This site asks a binder to solve two problems at once. One stretch of the surface is basic, with lysines that call for negative charge. The rest is mostly tyrosine rings, a proline-glycine turn and small greasy patches, which call for close, largely uncharged packing. A binder has to serve both without putting the wrong side chain in either.

The target is an RES family NAD+ phosphorylase from Catalimonadaceae, and the chain shown may be one domain of it. All structures and outcomes here are computed, not measured: they are a model's expectations about binding, and no experiment stands behind them.

Target sequence: MPFAYRITKSKYARDLSGTGAYLNGGRWNYPGTYMLYTASSVALATLETLAHIRKGITPKGFVLVTLYLPDREVPKLEDHLHLKEQWHKLPPYEAFTKEIGDTDIFKNHFFISVPSAVTLKDRNFLINPLHQDINSVRIVDTEPYDFDQRLL

Starting binder, a 71-residue minibinder: MREEIEKKIKKYGVTEDDVRLLAEIARYMQRGKIPPVREPLPPNVRAFLEALAEYFGVDELEAADMLIELQ

In the starting model, three parts of the binder meet the target. Met29 on helix 2 packs against target residues Tyr12, Asp15 and Thr19. The loop from Ile34 to Leu41 runs past target Ser17, Tyr22, Gly32, Tyr34, Pro129 and Leu130. Helix 4 brings acidic residues to the lysines: Glu62 pairs with target Lys9 and Asp65 with target Lys11, while Glu60 hydrogen-bonds to target Asn24 and Leu61 packs among Tyr12, Gly20 and Leu23. Helix 3 adds Arg46 against target Pro31 and Leu49 against target Leu23.

This starting binder is the first working design. Each new design changes the working design of the moment, and replaces it only if it is predicted to be better.

### Design 1: R38E

Problem: Arg38 sits in the binder's loop. What happens if the mutation R38E turns its positive charge into a negative one?

Solution: The mutation is predicted to be very harmful, and the working design stays as it is. Arg38 packs against target Leu130. With glutamate there, the model offers no placement reliable enough to read new contacts from. A likely reason is that the shorter glutamate cannot cover Leu130 as the long arginine side chain does.

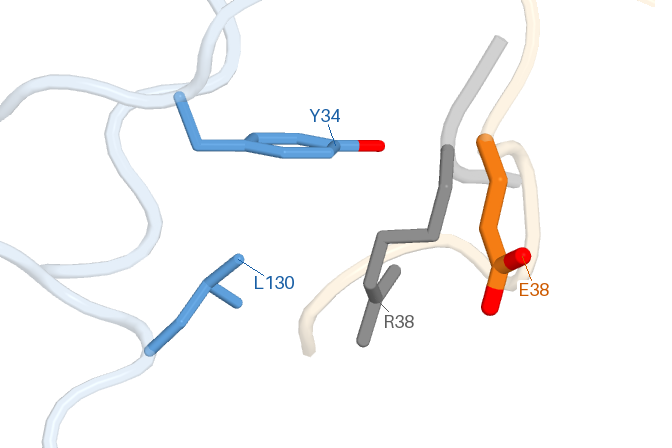
Close-up of R38E beside target residues Tyr34 and Leu130, with the old side chain in gray, the new one in orange and the target's residues in blue. Throughout, dashed lines are the polar contacts of just the one model drawn; some don't hold up in repeat predictions, and the text doesn't count them.

### Design 2: P35L and L41Y

Problem: Two loop positions change together. P35L replaces a rigid proline with a flexible leucine, and L41Y replaces a leucine with a larger aromatic residue. Can the loop take both?

Solution: The pair underperforms in silico by a wide margin and is not carried forward. In the working design, Pro35 packs on target Tyr34 and Leu41 on target Tyr22. Neither replacement has a trustworthy modelled position. Because the mutations arrive together, the fault could lie with either one or with both.

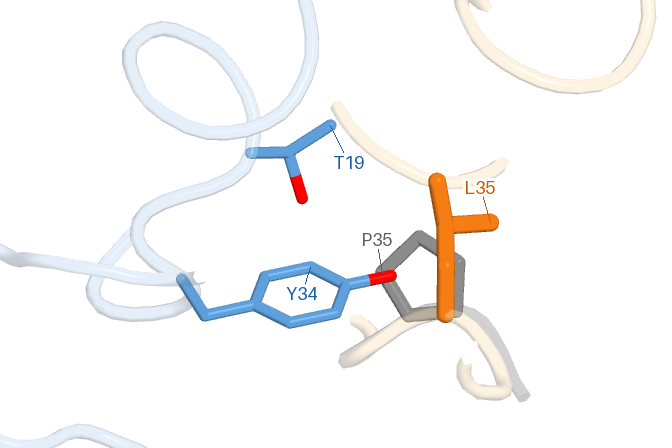
Close-up of P35L with target residues Thr19 and Tyr34.

### Design 3: E62P

Problem: Glu62 lies within helix 4. Can the mutation E62P put a proline there?

Solution: It is expected to reduce affinity greatly, so Glu62 stays. That residue does a lot of work: it forms a salt bridge with target Lys9, packs on target Tyr12, and its backbone hydrogen-bonds to Tyr12 as well. The model cannot settle on a pose for the proline version. Proline has no negative charge to offer the lysine and tends to disrupt helices, and either property could plausibly explain the loss.

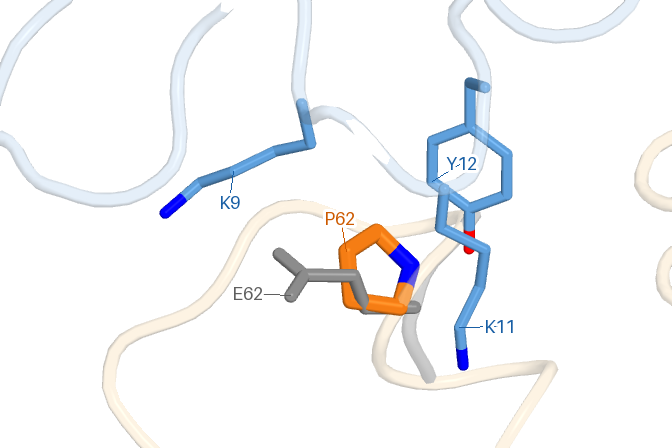
Close-up of E62P with target residues Lys9, Lys11 and Tyr12.

### Design 4: P40L

Problem: Pro40 is another loop proline. Would the mutation P40L, which keeps the position greasy but makes it more flexible, do as well?

Solution: The change is predicted to be severely damaging, and the working design is kept. Pro40 packs on target Gly32, within the proline-glycine turn. The leucine version gives no dependable picture of its contacts. Since both side chains are nonpolar, greasiness alone is evidently not enough; the difference in shape or rigidity may matter.

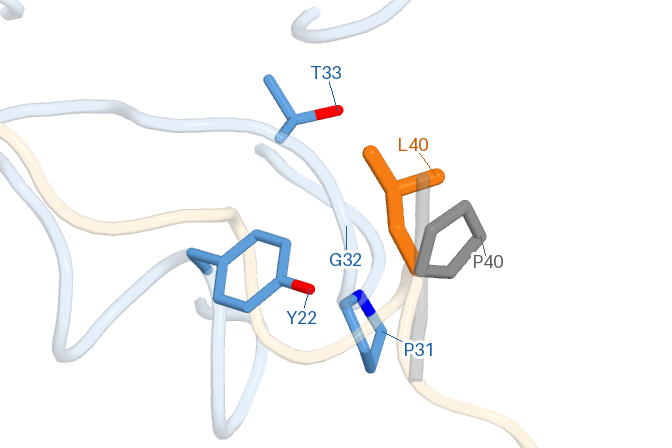
Close-up of P40L, laid onto the earlier design's pose, near target residues Tyr22, Pro31, Gly32 and Thr33.

### Design 5: R38S and E60T

Problem: R38S shortens the loop arginine to a small polar serine, and E60T replaces a helix 4 glutamate with a smaller, uncharged threonine. Does the interface tolerate the two smaller side chains?

Solution: This design is expected to bind less well than the working design, which remains in place. Arg38 packs on target Leu130, while Glu60 both packs on and hydrogen-bonds to target Asn24. No firm contacts can be read for serine or threonine. Both are shorter than what they replace, so lost reach is a reasonable guess, but the blame cannot be divided between them.

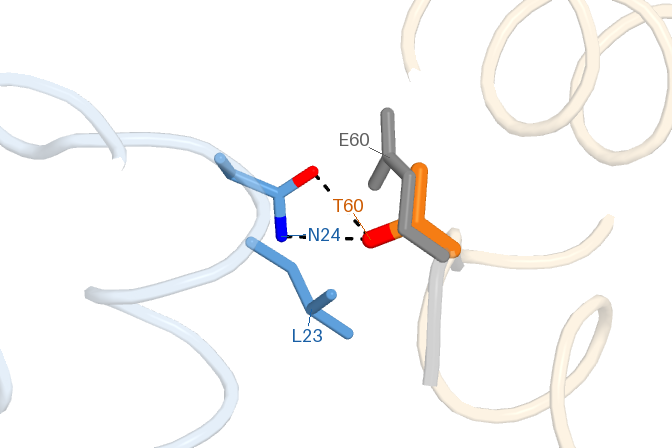
Close-up of E60T with target residues Leu23 and Asn24.

### Design 6: D65E

Problem: Asp65 on helix 4 is already acidic. Does the mutation D65E, which keeps the charge and lengthens the side chain, change anything?

Solution: It is predicted to be advantageous, and it becomes the working design. Asp65 forms a salt bridge with target Lys11. Glu65 keeps that bridge and adds a hydrogen bond to target Tyr12, and the neighboring Glu62 now pairs with Lys11 too. The extra length probably helps the acid reach both partners.

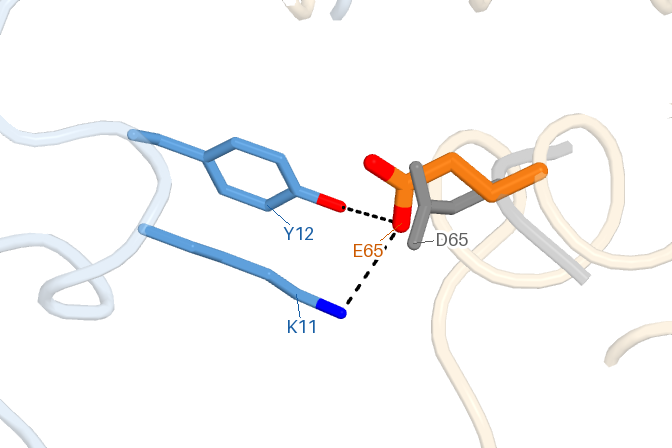
Close-up of D65E with target residues Lys11 and Tyr12.

### Design 7: P40E

Problem: Position 40 in the loop comes up again, this time with a charged residue. Can the mutation P40E work beside the target's proline-glycine turn?

Solution: It underperforms in silico, and heavily, so Pro40 stays. The proline's packing on target Gly32 has no reliable counterpart in the new model. Glutamate brings a charge to a spot where the working design shows only packing, which may be part of the cost. The leucine tried here earlier also fares far worse, so charge is not the whole story.

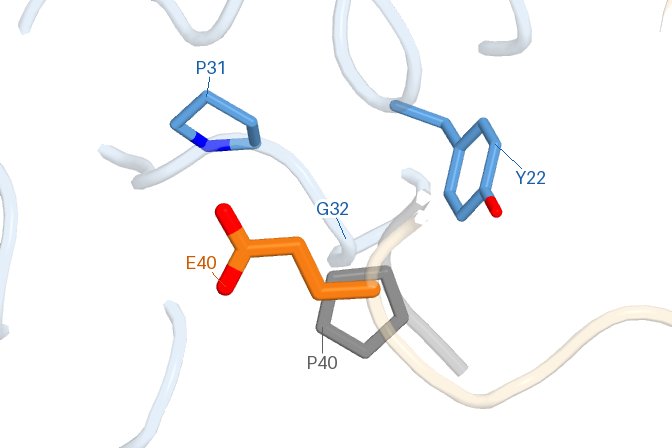
Close-up of P40E with target residues Tyr22, Pro31 and Gly32.

### Design 8: E62D

Problem: Proline has already been tried at position 62 on helix 4. What about the mutation E62D, which keeps the negative charge on a shorter side chain?

Solution: The mutation is predicted to be harmless, with no real gain, and the working design does not change. Glu62 packs on target Lys9 and Lys11 and forms salt bridges with both. Asp62 keeps both bridges. It loses the packing but hydrogen-bonds to target Tyr12 through both its side chain and its backbone. Retaining the negative charge is the likely reason so little changes.

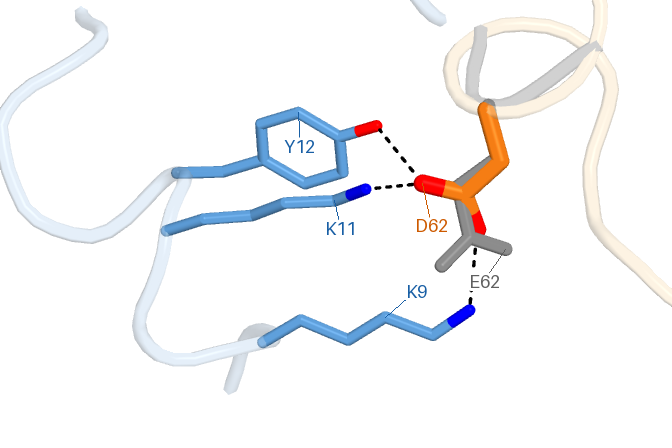
Close-up of E62D with target residues Lys9, Lys11 and Tyr12.

### Design 9: I34K

Problem: Ile34 is a greasy residue in the loop. Can the mutation I34K put a long, positively charged side chain in its place?

Solution: It is expected to reduce affinity, and Ile34 is retained. The isoleucine packs on four target residues: Ser17, Tyr34, Pro129 and Leu130. The lysine holds no lasting contact with any of them. A charged side chain probably gains little from a mostly nonpolar pocket like this one.

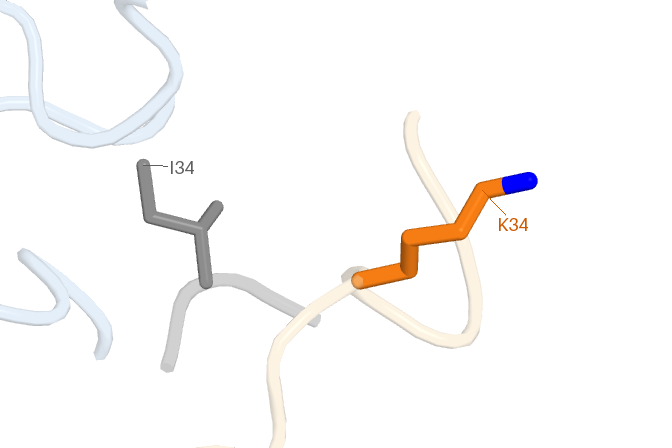
Close-up of I34K, with the old binder laid onto the new pose and no target residue near enough to be drawn.

### Design 10: I34F and L61Y

Problem: Two greasy contacts are made larger and aromatic: I34F in the loop and L61Y on helix 4. Is there room for the added bulk?

Solution: Together the mutations are predicted to be very damaging, and neither is kept. Ile34 packs on target Ser17, Tyr34, Pro129 and Leu130, and Leu61 on target Tyr12 and Leu23. The model is too unsure of the new pose to show what replaces those contacts. Excess size is a plausible cause, though nothing here separates one mutation from the other.

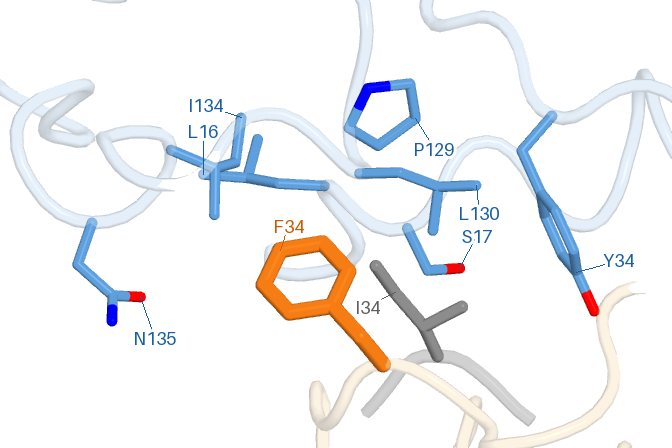
Close-up of I34F with target residues Leu16, Ser17, Tyr34, Pro129, Leu130, Ile134 and Asn135.

### Design 11: D59I and E65R

Problem: D59I removes a negative charge from the loop just before helix 4, and E65R reverses one on the helix itself. How much does the acidic character of this region count?

Solution: The double mutant falls far below the working design in silico and is dropped. In the working design, Asp59 forms a salt bridge with target Lys9, while Glu65 pairs with target Lys11 and hydrogen-bonds to target Tyr12. No dependable pose emerges for the replacements. Arginine facing a lysine would be expected to repel it, but the loss of Asp59 may contribute as well.

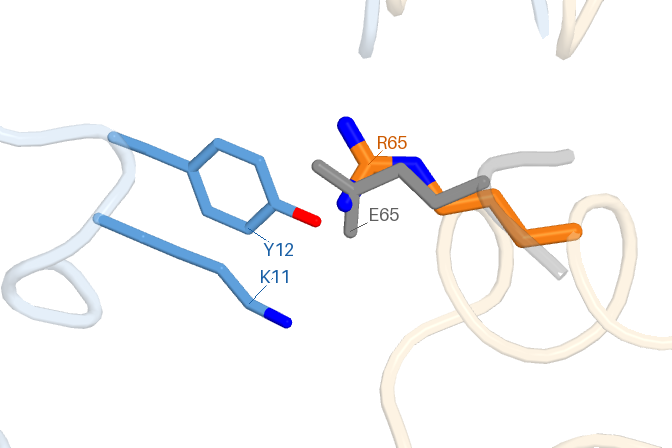
Close-up of E65R with target residues Lys11 and Tyr12.

### Design 12: I34V and V37Y

Problem: I34V trims the greasy loop residue slightly, and V37Y makes a nearby loop position large and aromatic. Does this exchange of bulk suit the site?

Solution: The pair outperforms the working design in silico and takes its place. Val34 keeps all four of isoleucine's contacts, with target Ser17, Tyr34, Pro129 and Leu130. Tyr37 gives up valine's packing on target Tyr22, but its backbone still hydrogen-bonds to target Tyr34. Elsewhere, Ile25 now packs on target Leu23 and Leu61 on target Thr19, while Leu41 loses its packing on Tyr22. These contacts do not show which mutation brings the benefit.

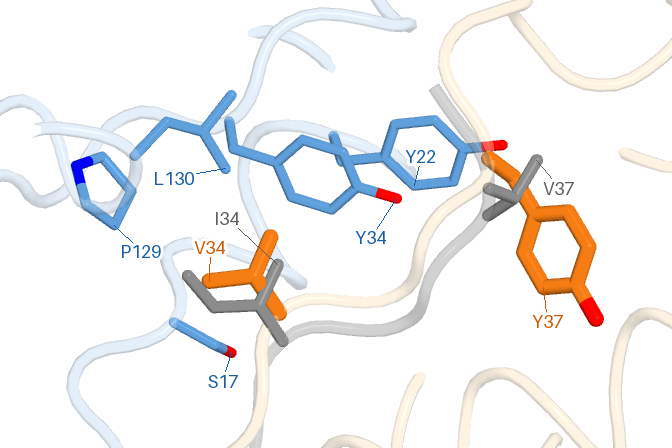
Close-up of I34V and V37Y with target residues Ser17, Tyr22, Tyr34, Pro129 and Leu130.

### Design 13: M29A and L41P

Problem: M29A cuts a long helix 2 side chain down to a methyl group, and L41P adds a proline directly after Pro40 in the loop. Can the interface give up that much side chain?

Solution: The combination is predicted to be helpful and becomes the working design. Met29 packs on target Tyr12 and Asp15; Ala29 packs on Thr19 instead. At position 41, leucine has only a marginal touch on target Tyr22 and Leu23, whereas proline packs on Tyr22. Two contacts disappear elsewhere: the salt bridge from Asp59 to target Lys9 and the packing of Leu61 on Thr19. The gain at position 41 is suggestive, but the credit has to be shared.

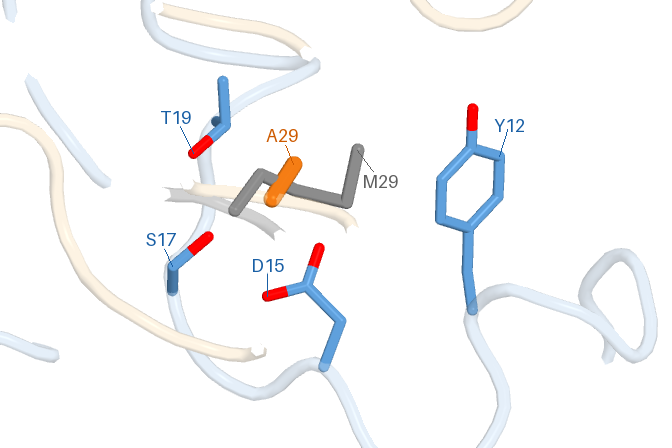
Close-up of M29A with target residues Tyr12, Asp15, Ser17 and Thr19.

### Design 14: Q30L

Problem: Gln30 sits on helix 2, next to the new Ala29. What does the mutation Q30L do by exchanging a polar side chain for a greasy one?

Solution: It is expected to enhance affinity, and the working design now carries it. Gln30 has no steady contact with the target. Leu30 packs on target Lys11 and Tyr12, and Ala29 gains packing on Tyr12 as well. The nonpolar leucine is probably a better match for the tyrosine ring than glutamine is.

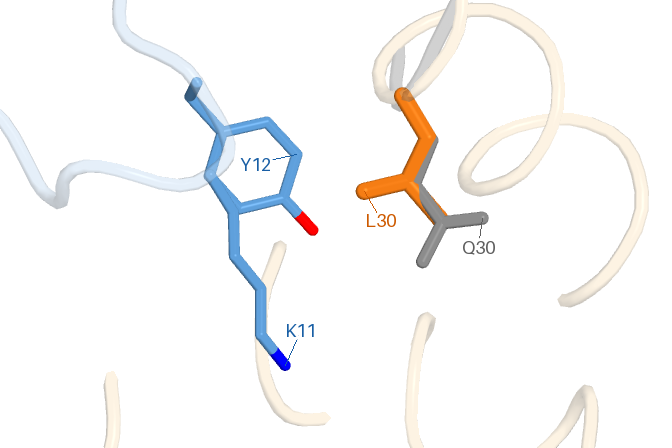
Close-up of Q30L with target residues Lys11 and Tyr12.

### Design 15: I5V

Problem: Ile5 belongs to helix 1, which makes no listed contact with the target. Does the mutation I5V, a small trim of a greasy residue, matter?

Solution: It is predicted to be tolerated, with no meaningful change, so the working design stands. Neither isoleucine nor valine holds a steady contact with the target. That fits the flat result, since the interface has little to lose here.

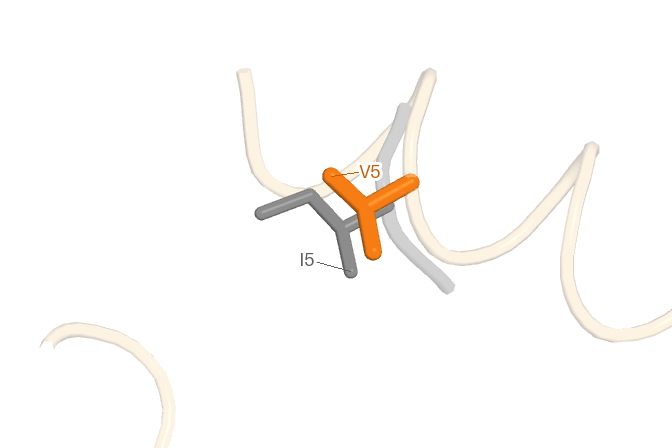
Close-up of I5V, where no target residue is near enough to be drawn.

### Design 16: R46L and E69D

Problem: R46L replaces a charged helix 3 residue with a greasy one, and E69D shortens an acid toward the end of helix 4. Does either charge or length count here?

Solution: The pair performs about level with the working design in silico and is not adopted. Arg46 packs on target Pro31, and Leu46 does the same, so the contact appears not to need a charge. Position 69 has no steady target contact before or after. The hydrogen bond from Glu60 to target Asn24 is lost in this model, yet the overall prediction hardly moves.

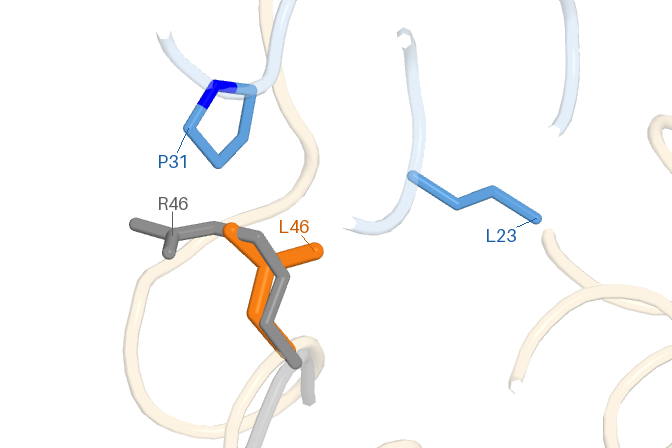
Close-up of R46L with target residues Leu23 and Pro31.

### Design 17: E60Q

Problem: Glu60 on helix 4 meets an uncharged asparagine. Does the mutation E60Q, which removes the charge but keeps nearly the same size, make a difference?

Solution: The mutation is predicted to be neutral, and the working design keeps its glutamate. Both residues pack on target Asn24 and hydrogen-bond to it. The negative charge therefore seems dispensable here, as might be expected opposite an uncharged partner.

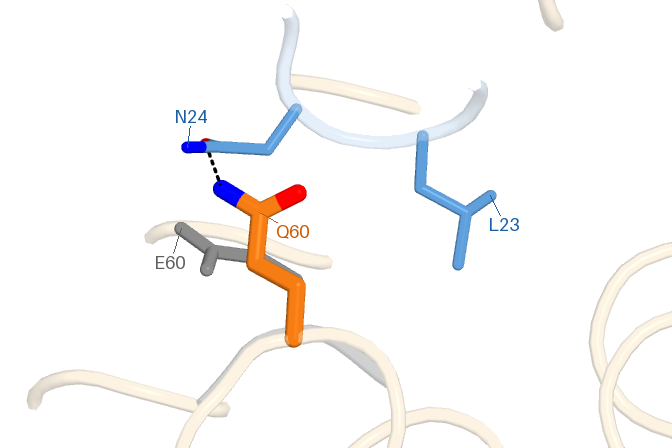
Close-up of E60Q with target residues Leu23 and Asn24.

### The design that stands at the end

The best design overall is the one reached with Q30L. It differs from the starting binder by M29A, Q30L, I34V, V37Y, L41P and D65E, and its predicted affinity is far better than the starting binder's.

Final binder: MREEIEKKIKKYGVTEDDVRLLAEIARYALRGKVPPYREPPPPNVRAFLEALAEYFGVDELEAAEMLIELQ

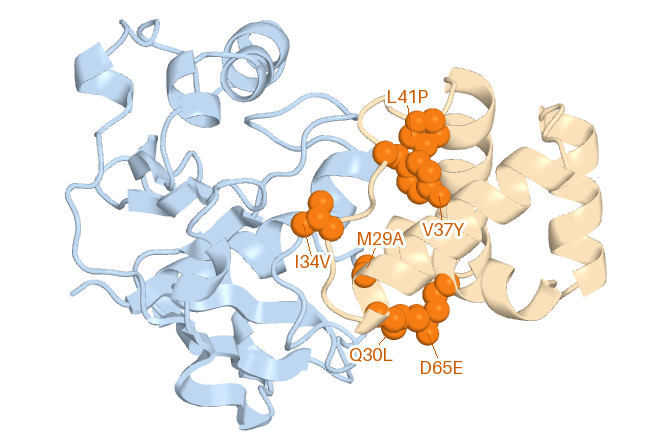
The whole final complex, with the target in pale blue, the binder in pale orange and the side chains that differ from the start shown as orange spheres.

### What this target wants from a binder

The predictions favor acids on helix 4 facing the target's lysines. Position 65 does better with glutamate than with aspartate, and position 62 accepts either acid but not proline. Arginine at 65 looks like a poor choice, though it is tested only alongside the loss of Asp59. At position 60, glutamate and glutamine serve equally well against target Asn24; threonine appears only in a weaker pair.

In the loop, the predictions favor a compact, greasy side chain at position 34, where isoleucine and valine both keep the packing around target Tyr34 and Leu130. Lysine there is best avoided, and phenylalanine is doubtful, having been tested only in a pair. Pro40 is best left alone, since leucine and glutamate both cost a great deal. Arg38 also merits keeping: glutamate is strongly disfavored, and serine appears only in a losing pair. Proline at 41 and tyrosine at 37 belong to successful pairs, so their own shares remain unknown.

On helix 2, a leucine at position 30 is favored for its packing on target Lys11 and Tyr12, beside a small alanine at 29 whose separate effect is unproven. Positions without target contact, such as 5, appear to offer little to gain from small changes. In short, the models favor negative charge for the lysines, compact greasy side chains for the tyrosine-rich surface, and caution with the loop's prolines.